The target is a CoA-binding domain-containing protein, and the binder is a minibinder of 84 residues.

Target sequence: MDDIRDISDDEARVAELVRSARRIAVLGIKTEAQSDQPAFYVASYLQGAGVEVIPVPVYYPDVKTILGQQVYRRVADVPGPIDIVDVFRRGQDVAGHLDDLLAARPRAVWLQSGIRNDQVAERLVEAGILVVQDRCLMVEHRRHAGRG

Starting binder sequence: SYNRKLSRALLNAIQALERRDYKKALKYIKKAMREAKRIGNYRAEREAFEALYKEYKSGKTPSDETRNEAIDAASTLEVRASFQ

A model of the two together, with the target as the first chain:
């Protein structure tokens, strides 16, 4: 009860996280060439709303910037604190990032709509990291921080 | 996106809603709902689209709140469809 850090169904805690988040790493971000895909346009939305977006693509080895921001190849390589790691990876592929996420020690890890991995979530929760699964960060940000 | 027809219909619906082109938005929402049969539970999203349709059919301009709920519903489905 007092160790619930998967906050996926806790609207008040989700709202608080979203309103307070200033630095968001986007793991699995795509490039401007895929601007009609959520792995790009959610990041673009967050940046336009004033969030510091830090791109962490899995692909595109020769790309050095996305949304005008320096690319990092691992979340653990991002300097400074990370409020949310926004994850655009299939649920079956999230586990390959677990060691990176644990080393990075973000405040929260957010698995986007359609993405769930309870085993990874349990490991992150045990490490003291908040977890949100199967929600759209863009929708939650518009609802709690963006529409005004 | 795995389902290109669904993704394209949802993106077109969002663009139309942003421009307040409700006739076009509902056309693309109808197309999206036909393509969405294989996506799991989307009751809340369907309810948001039905509220939009009901207000439009009544002859009045849908409220900003109804418009925003429809945009949010379409956005949620579009992201979910990309990871099916």

Nobody has measured binding here: the structures, and the effect given for every swap, are computed by a structure prediction model.

## Round 1: S75I

This round replaces a small polar serine with isoleucine at position 75, in the binder's last helix, helix 4. The swap is predicted to improve binding by a large margin.

In the starting design, the binder's Ser75 hydrogen-bonds to the target's Arg142. Ile75 gives up that bond and lies against Met138 and Val139 of the target instead. Nearby, the binder's Asn68 now hydrogen-bonds to Arg142, Ile71 rests against the same arginine, and Glu78 touches Tyr41. A likely reason for the gain is that a larger, greasy side chain suits the nonpolar pair Met138 and Val139 better than serine does. S75I is carried forward, and the design that holds it becomes the baseline.

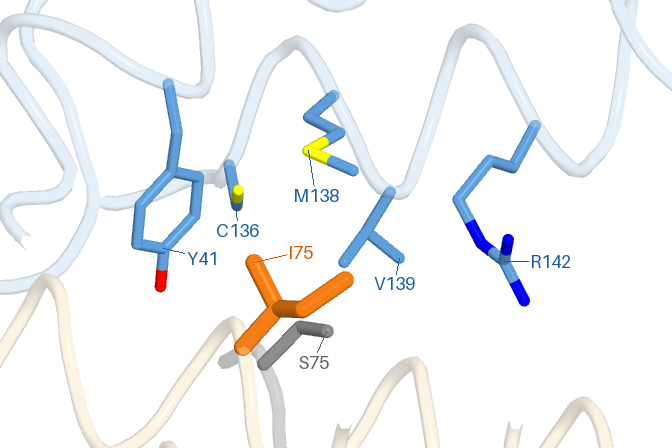
Close-up of S75I, with the old side chain in gray, the new one in orange and target residues, including Met138, Val139 and Arg142, in blue. Dashes in these pictures mark polar contacts in a single prediction; the text follows the consensus of the predictions, so the two can differ.

## Round 2: I71Q and F83E

Two swaps are made together, both in helix 4 of the binder: Ile71 becomes glutamine, and Phe83, next to the last residue of the chain, becomes glutamate. The pair is predicted to be severely damaging.

In the baseline, Ile71 rests against the target's Arg142, while Phe83 touches four target residues: Phe88, Arg89, Arg90 and Ile115. Gln71 keeps hold of Arg142 through a hydrogen bond, but Glu83 touches only Ile115. Asn68 also loses its hydrogen bond to Arg142. Losing the aromatic ring beside Phe88 probably matters, though the two swaps arrive together and the loss can't be divided between them. The baseline is unchanged.

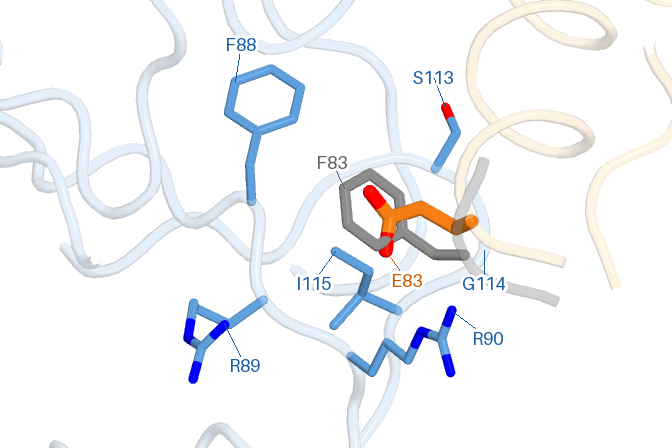
Close-up of F83E, with the target's Phe88, Arg89, Arg90 and Ile115 among the residues drawn.

## Round 3: D72G

Asp72 sits in helix 4, one turn before Ile75, and here it becomes glycine, which has no side chain beyond a hydrogen. The swap is expected to hurt binding.

Asp72 forms salt bridges with the target's Arg142 and Arg143 and lies against Val139. Gly72 keeps only a marginal contact with Val139. Two salt bridges appear elsewhere, from the binder's Glu18 to Arg142 and from its Arg80 to the target's Asp134, yet they don't make up the predicted loss. The simplest inference is that a negative charge at position 72 is useful beside two arginines. S75I remains the only swap in the baseline.

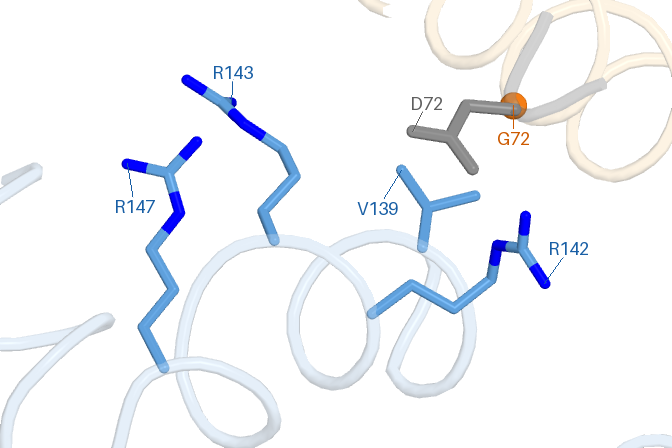
Close-up of D72G, with the target's Val139, Arg142, Arg143 and Arg147 drawn.

## Round 4: I75V and F83G

Ile75 is trimmed to valine, and Phe83 is cut back to glycine. Together they are predicted to impair binding badly.

Val75 still lies against the target's Met138 and Val139, just as Ile75 does. Position 83 changes far more: Phe83 touches Phe88, Arg89, Arg90 and Ile115, whereas Gly83 has only a faint contact with Arg90. The binder's Val79 also loses touch with Gln112. The contacts therefore point towards the missing phenylalanine as the main problem, but this is an inference, since neither swap is tested alone. The pair is dropped.

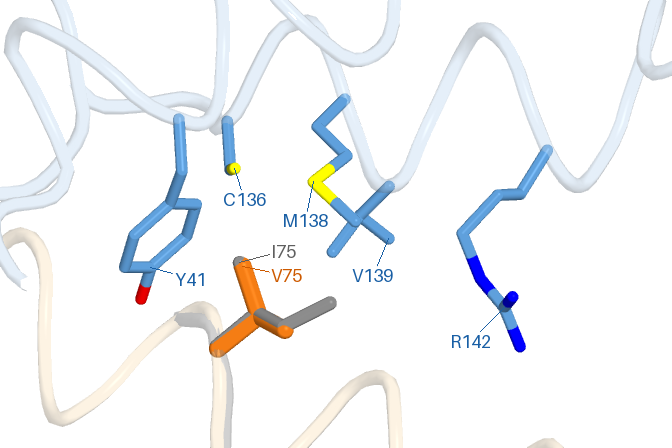
Close-up of I75V, with the target's Tyr41, Cys136, Met138, Val139 and Arg142 drawn.

## Round 5: V79N

Val79 lies in helix 4, one turn after Ile75. Asparagine, similar in size but polar, takes its place. This single swap is predicted to be severely damaging.

In the baseline, Val79 nestles against the target's Pro38, Gln112 and Ser113. With Asn79 the model can't place the binder reliably, so there are no trustworthy new contacts to compare. Polarity is the likely culprit, because asparagine changes the character of the side chain much more than its bulk. The valine stays.

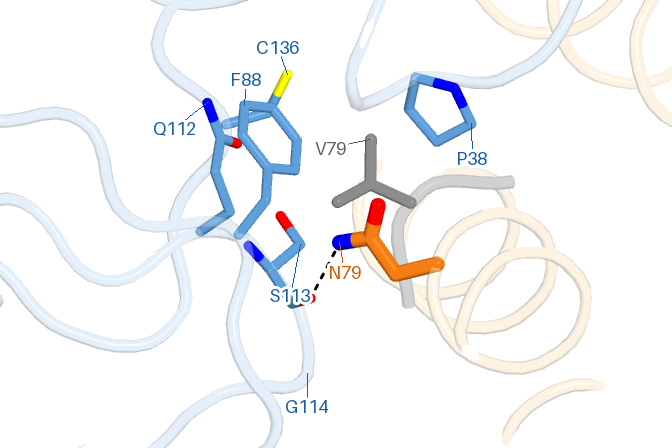
Close-up of V79N, with the target's Pro38, Gln112 and Ser113 among the residues drawn.

## Round 6: E78V

Glu78, the neighbor of Val79 in helix 4, becomes valine, which is shorter and uncharged. Binding is expected to suffer.

Glu78 lies against the target's Pro38 and Tyr41 and also hydrogen-bonds to Tyr41. Val78 can't form that bond with its side chain, and it only grazes the same two residues. The binder's Leu11, in helix 1, picks up a contact with Tyr41, which doesn't rescue the prediction. Valine seems too small here to replace what glutamate provides. The baseline keeps Glu78.

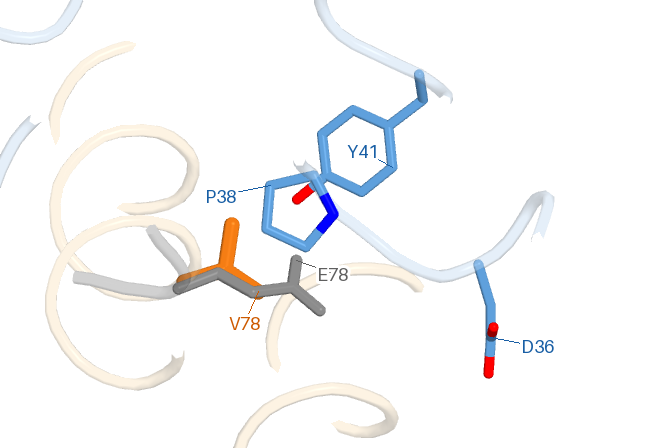
Close-up of E78V, with the target's Asp36, Pro38 and Tyr41 drawn.

## Round 7: R80V

Arg80, also in helix 4, is replaced by valine, which removes a long, positively charged side chain. The swap is predicted to be tolerated, with little change either way.

Arg80 rests against the target's Ser113 and Gly114, and Val80 still touches Ser113. In the baseline pose this arginine has no salt bridge to lose, which may be why the charge can go at so little predicted cost. As the swap brings no clear gain, Arg80 is kept.

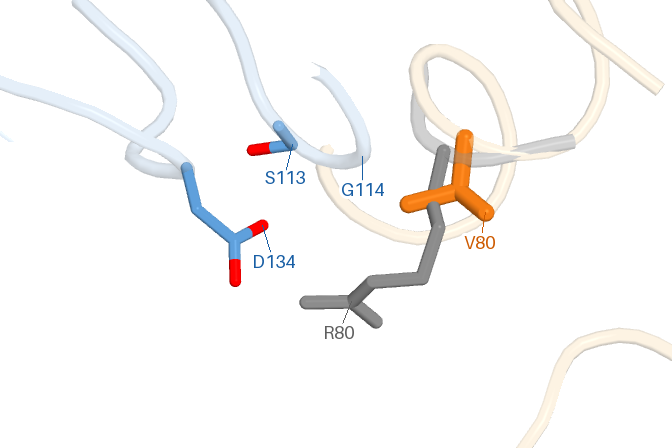
Close-up of R80V, with the target's Ser113, Gly114 and Asp134 drawn.

## Round 8: I75M and E78W

Two helix 4 positions change at once: Ile75 becomes methionine, and Glu78 becomes tryptophan, a large aromatic. The pair is predicted to leave binding about where it was.

Met75 keeps its contact with the target's Met138, gains Tyr41 and Cys136, and lets go of Val139. Trp78 loses the hydrogen bond to Tyr41 but spreads over Asp36, Gln37, Pro38 and Tyr41. Meanwhile Val79 loses its contact with Pro38. Gains and losses may roughly cancel, though the pair can't show what either swap does by itself. Neither is carried forward.

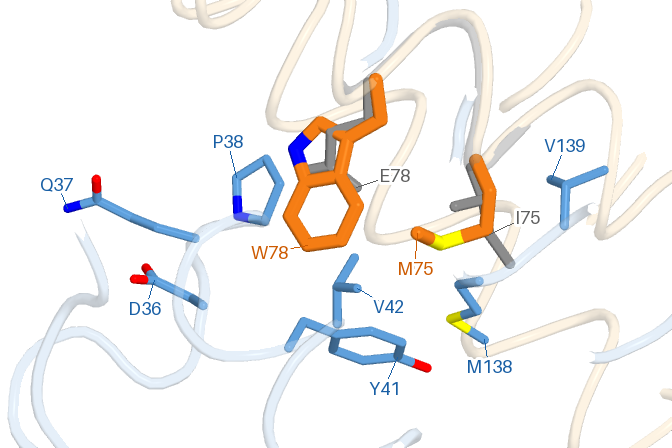
Close-up of I75M and E78W, with the target's Asp36, Gln37, Pro38, Tyr41, Met138 and Val139 among the residues drawn.

## Round 9: N68D and D72E

Near the start of helix 4, Asn68 becomes aspartate, and Asp72 is lengthened by one carbon to glutamate. Together they are predicted to be strongly damaging.

Asn68 hydrogen-bonds to the target's Arg142, but Asp68 holds no target residue steadily. Glu72 keeps the salt bridge with Arg143 and loses the one with Arg142. Ile71 also comes away from Arg142, while Glu18 forms a salt bridge with that arginine and Arg80 forms one with Asp134. More negative charge near arginines might sound helpful, yet the prediction goes the other way, and the contacts don't fully explain why. The baseline stands.

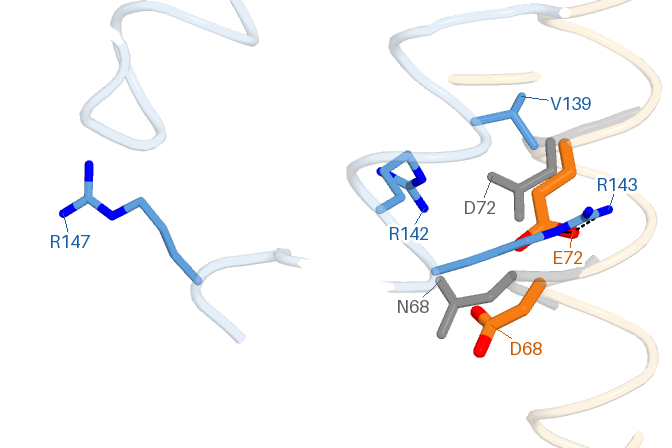
Close-up of N68D and D72E, with the target's Val139, Arg142, Arg143 and Arg147 drawn.

## Round 10: V79F

Position 79 is tried again, this time with phenylalanine, which is nonpolar like valine but much larger. The swap is predicted to impair binding severely.

Val79 fits against the target's Pro38, Gln112 and Ser113. With Phe79, the model finds no placement of the binder that it trusts, so the new contacts can't be read. Since the greasy character is kept, the extra bulk is the probable fault. Val79 remains.

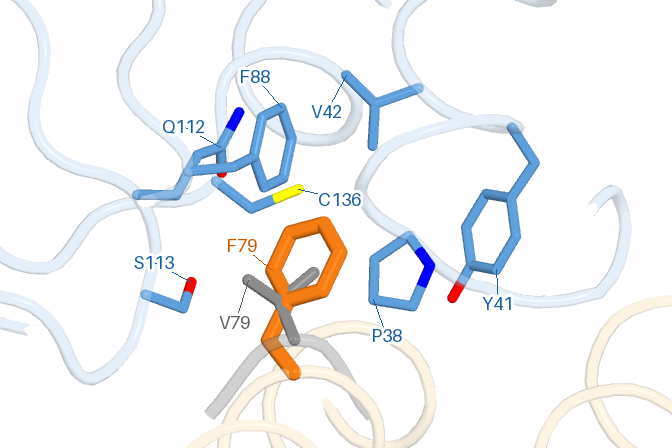
Close-up of V79F, with the target's Pro38, Gln112 and Ser113 among the residues drawn.

## Round 11: D72Q and T76Y

Asp72 becomes glutamine, which is longer and uncharged, and Thr76, one turn further along helix 4, becomes the bulky tyrosine. The combination is predicted to be severely damaging.

Asp72 supplies salt bridges to the target's Arg142 and Arg143, while Thr76 has only slight contact with Ser113, Cys136 and Val139. The predicted placement of the double variant is too uncertain to say what either new side chain touches. Glutamine can't replace the lost negative charge, which may be part of the trouble, but the share due to Tyr76 is unknown. Both swaps are set aside.

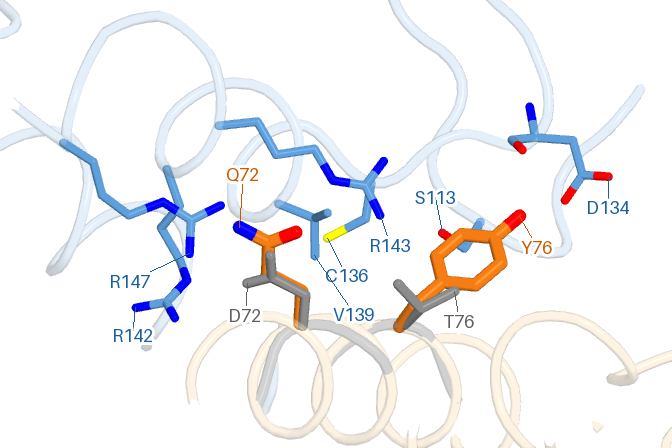
Close-up of D72Q and T76Y, the variant laid onto the earlier design's pose, with the target's Ser113, Val139, Arg142 and Arg143 among the residues drawn.

## Round 12: N68L

Asn68 changes alone here, to leucine, which is of similar size but nonpolar. The prediction is a large loss of binding.

Asn68's hydrogen bond to the target's Arg142 disappears. Leu68 does find new contacts, with Val139 and Arg143, but Val79 loses Gln112 and Arg80 loses Ser113. The lost polar link to Arg142 is a plausible cause, and the new greasy contact evidently doesn't compensate. The baseline still carries Asn68.

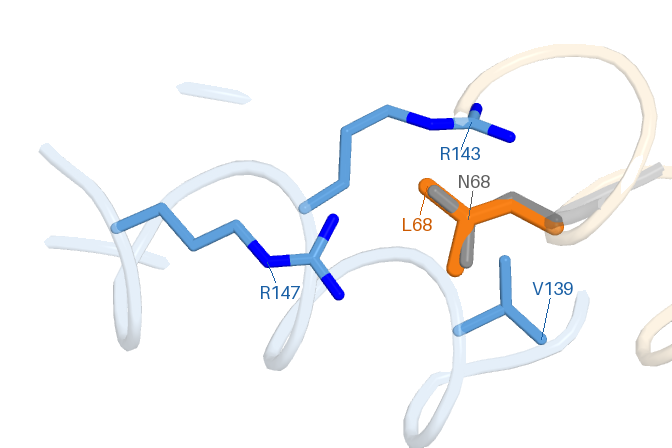
Close-up of N68L, the old binder laid onto the new pose, with the target's Val139, Arg143 and Arg147 drawn.

## Round 13: F83M

Phe83 becomes methionine, which is also large and nonpolar but has no ring. The swap is predicted to be tolerated, with binding about the same.

Met83 keeps the contacts with the target's Phe88, Arg89 and Ile115 and loses only Arg90. The binder's Ser82 also moves against Pro38. This suggests that position 83 needs nonpolar bulk more than it needs an aromatic ring. With no advantage predicted, Phe83 is kept.

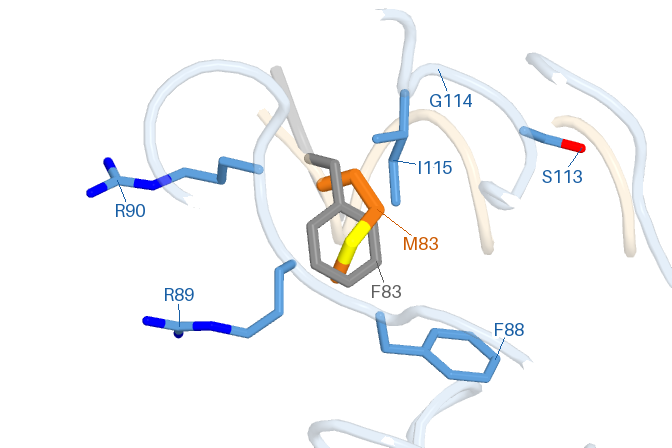
Close-up of F83M, with the target's Phe88, Arg89, Arg90 and Ile115 among the residues drawn.

## Round 14: D72E

The aspartate-to-glutamate swap at position 72 is now made alone. It is predicted to be damaging, though less so than when it was paired with N68D.

Glu72 still lies against the target's Val139 and Arg143 and keeps the salt bridge with Arg143, but it no longer reaches Arg142 as Asp72 does. Glu18 takes up a salt bridge with Arg142, and Ile71 loses its contact there. The charge is the same, so the difference in length is the likely cause. The comparison also suggests that N68D added harm of its own in the earlier pair. Asp72 stays.

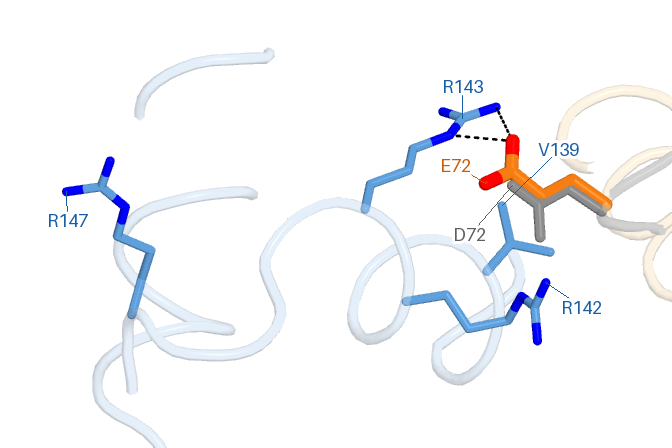
Close-up of D72E, with the target's Val139, Arg142, Arg143 and Arg147 drawn.

## Round 15: D72L and F83D

Asp72 becomes leucine, and Phe83 becomes aspartate, so a charged residue turns greasy and a greasy one turns charged. The pair is predicted to impair binding severely.

In the baseline, Asp72 pairs with the target's Arg142 and Arg143, and Phe83 rests against Phe88, Arg89, Arg90 and Ile115. Neither set of contacts can be traced in the variant, because the model gives no dependable placement for it. Each swap reverses the character of its position, which probably explains the result, but the blame can't be shared out. The baseline is untouched.

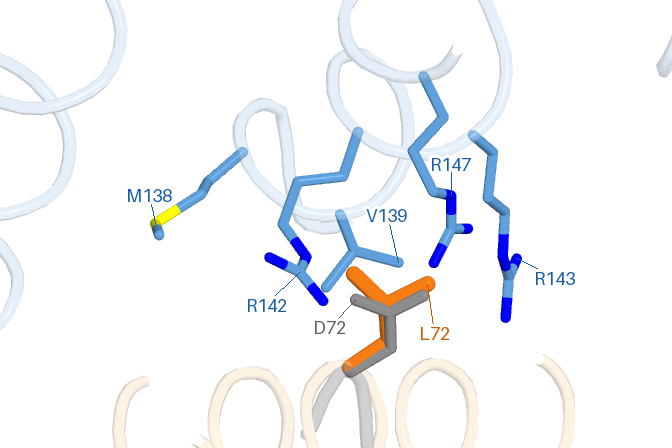
Close-up of D72L, the variant laid onto the earlier design's pose, with the target's Met138, Val139, Arg142 and Arg143 among the residues drawn.

## Round 16: V79S

Val79 becomes serine, which is both smaller and polar. The swap is expected to hurt binding, though less than asparagine or phenylalanine at the same position.

Ser79 keeps the target's Pro38 but loses Gln112 and Ser113. Glu78 also stops resting against Pro38 and Tyr41. In return, Arg80 forms a salt bridge with Asp134, and Ser82 touches Pro38. Serine probably offers too little nonpolar surface to fill valine's place. Val79 is retained.

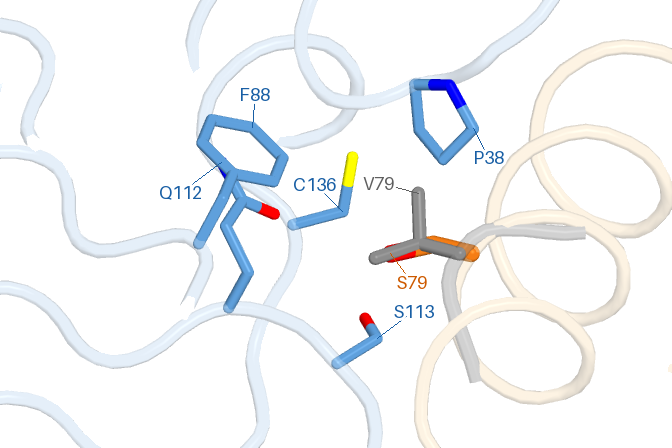
Close-up of V79S, with the target's Pro38, Gln112 and Ser113 among the residues drawn.

## Round 17: T76D and E78F

Thr76 becomes aspartate, and Glu78 becomes phenylalanine. Together the swaps are predicted to be advantageous, a plain improvement over the baseline.

Thr76 has only slight contact with the target, whereas Asp76 hydrogen-bonds to Ser113. Phe78 gives up glutamate's hydrogen bond to Tyr41 but lies against Asp36, Gln37, Pro38 and Tyr41. Around them, Leu11 touches Tyr41, Arg80 forms a salt bridge with Asp134, and Ser82 meets Pro38. An aromatic ring is well suited to a surface containing proline and tyrosine, but the credit belongs to the pair, as neither swap is isolated. Both are carried forward, joining S75I in the new baseline.

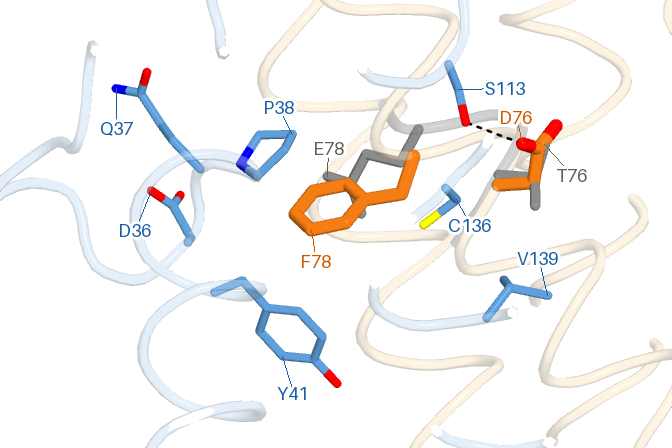
Close-up of T76D and E78F, with the target's Asp36, Gln37, Pro38, Tyr41 and Ser113 among the residues drawn.

## Round 18: F78E and S82L

Phe78 goes back to glutamate while Asp76 stays, and Ser82, near the end of helix 4, becomes leucine. The pair is predicted to be damaging.

Glu78 regains its hydrogen bond to the target's Tyr41 and still touches Pro38, but the contacts with Asp36 and Gln37 vanish. Leu82 meets Pro38, as Ser82 already does, so its extra bulk brings no new partner. The narrower reach of Glu78 is a reasonable explanation, although a cost from Leu82 can't be excluded. The baseline keeps Phe78 and Ser82.

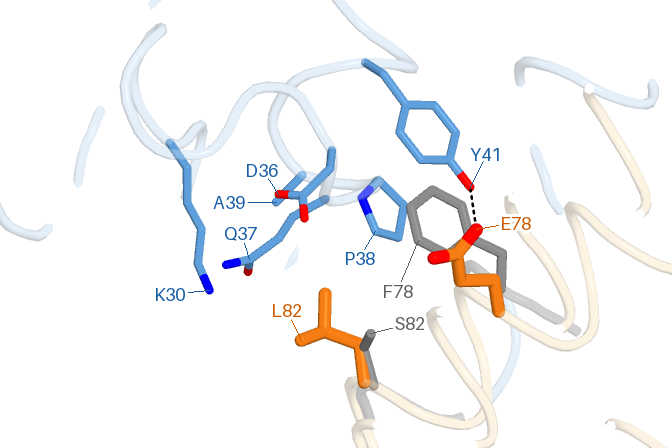
Close-up of F78E and S82L, with the target's Asp36, Gln37, Pro38 and Tyr41 among the residues drawn.

## Round 19: D72E and S82D

Asp72 is lengthened to glutamate once more, now in the newer baseline, and Ser82 becomes aspartate. The pair is predicted to be neutral overall.

Glu72 again keeps the target's Arg143 and loses the salt bridge with Arg142, which Glu18 picks up. Glu69 loses its salt bridge with Arg143, and Ile71 its contact with Arg142. Asp82 still touches Pro38. These contacts don't explain why D72E costs less here than it did alone; the new background or S82D may offset it. Neither swap is adopted.

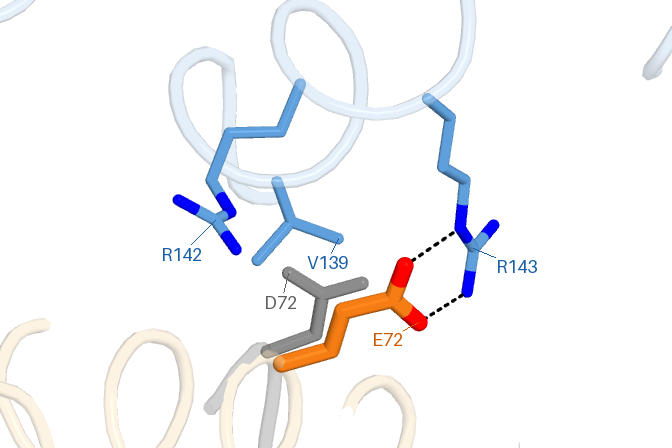
Close-up of D72E, with the target's Val139, Arg142 and Arg143 drawn.

## The final design

The best design is the baseline from round 17, which carries S75I, T76D and E78F. It is predicted to bind far better than the starting design.

Final binder sequence: SYNRKLSRALLNAIQALERRDYKKALKYIKKAMREAKRIGNYRAEREAFEALYKEYKSGKTPSDETRNEAIDAAIDLFVRASFQ

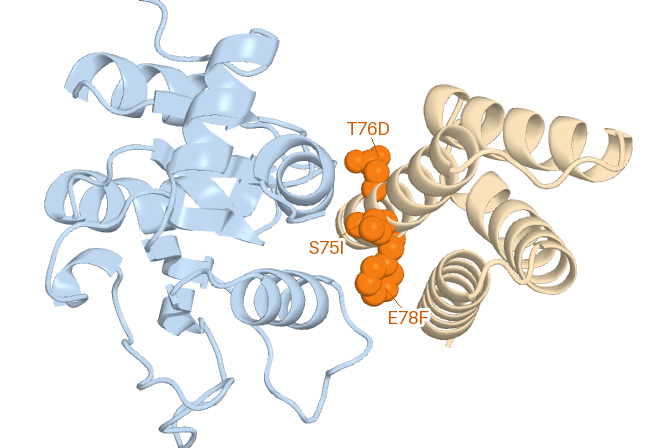
The whole final complex, with the target in pale blue, the binder in pale orange and the side chains that differ from the start as orange spheres.

## What this target wants from a binder

The predictions favor a last helix that alternates between greasy contacts and well-placed polar ones. Position 75 calls for a nonpolar side chain against Met138 and Val139; isoleucine is the clearest gain. Position 79 wants valine's modest, nonpolar shape against Pro38, Gln112 and Ser113, since polar, bulky and smaller replacements are all predicted to hurt. Position 83 wants nonpolar bulk near Phe88 and Ile115: methionine is tolerated, while every pair that puts glycine or an acid there fares badly.

The target's arginines ask for more precision. Aspartate at position 72 is the safest choice for Arg142 and Arg143, with glutamate costly alone but neutral in one later pair. Asparagine at 68 suits Arg142, and neither leucine nor, apparently, aspartate replaces it.

At position 78, a broad aromatic looks favorable over Pro38 and Tyr41, and valine looks too small, but both aromatics were tried only in pairs. Aspartate at 76 may help through Ser113, with the same caution. Position 80 is forgiving, at least toward valine, and the evidence at 82 is too mixed for a rule.

Finally, a new salt bridge is no guarantee of a better design. Those from Glu18 to Arg142 and from Arg80 to Asp134 also appear in variants predicted to be worse, so they are best not bought at the expense of the core contacts.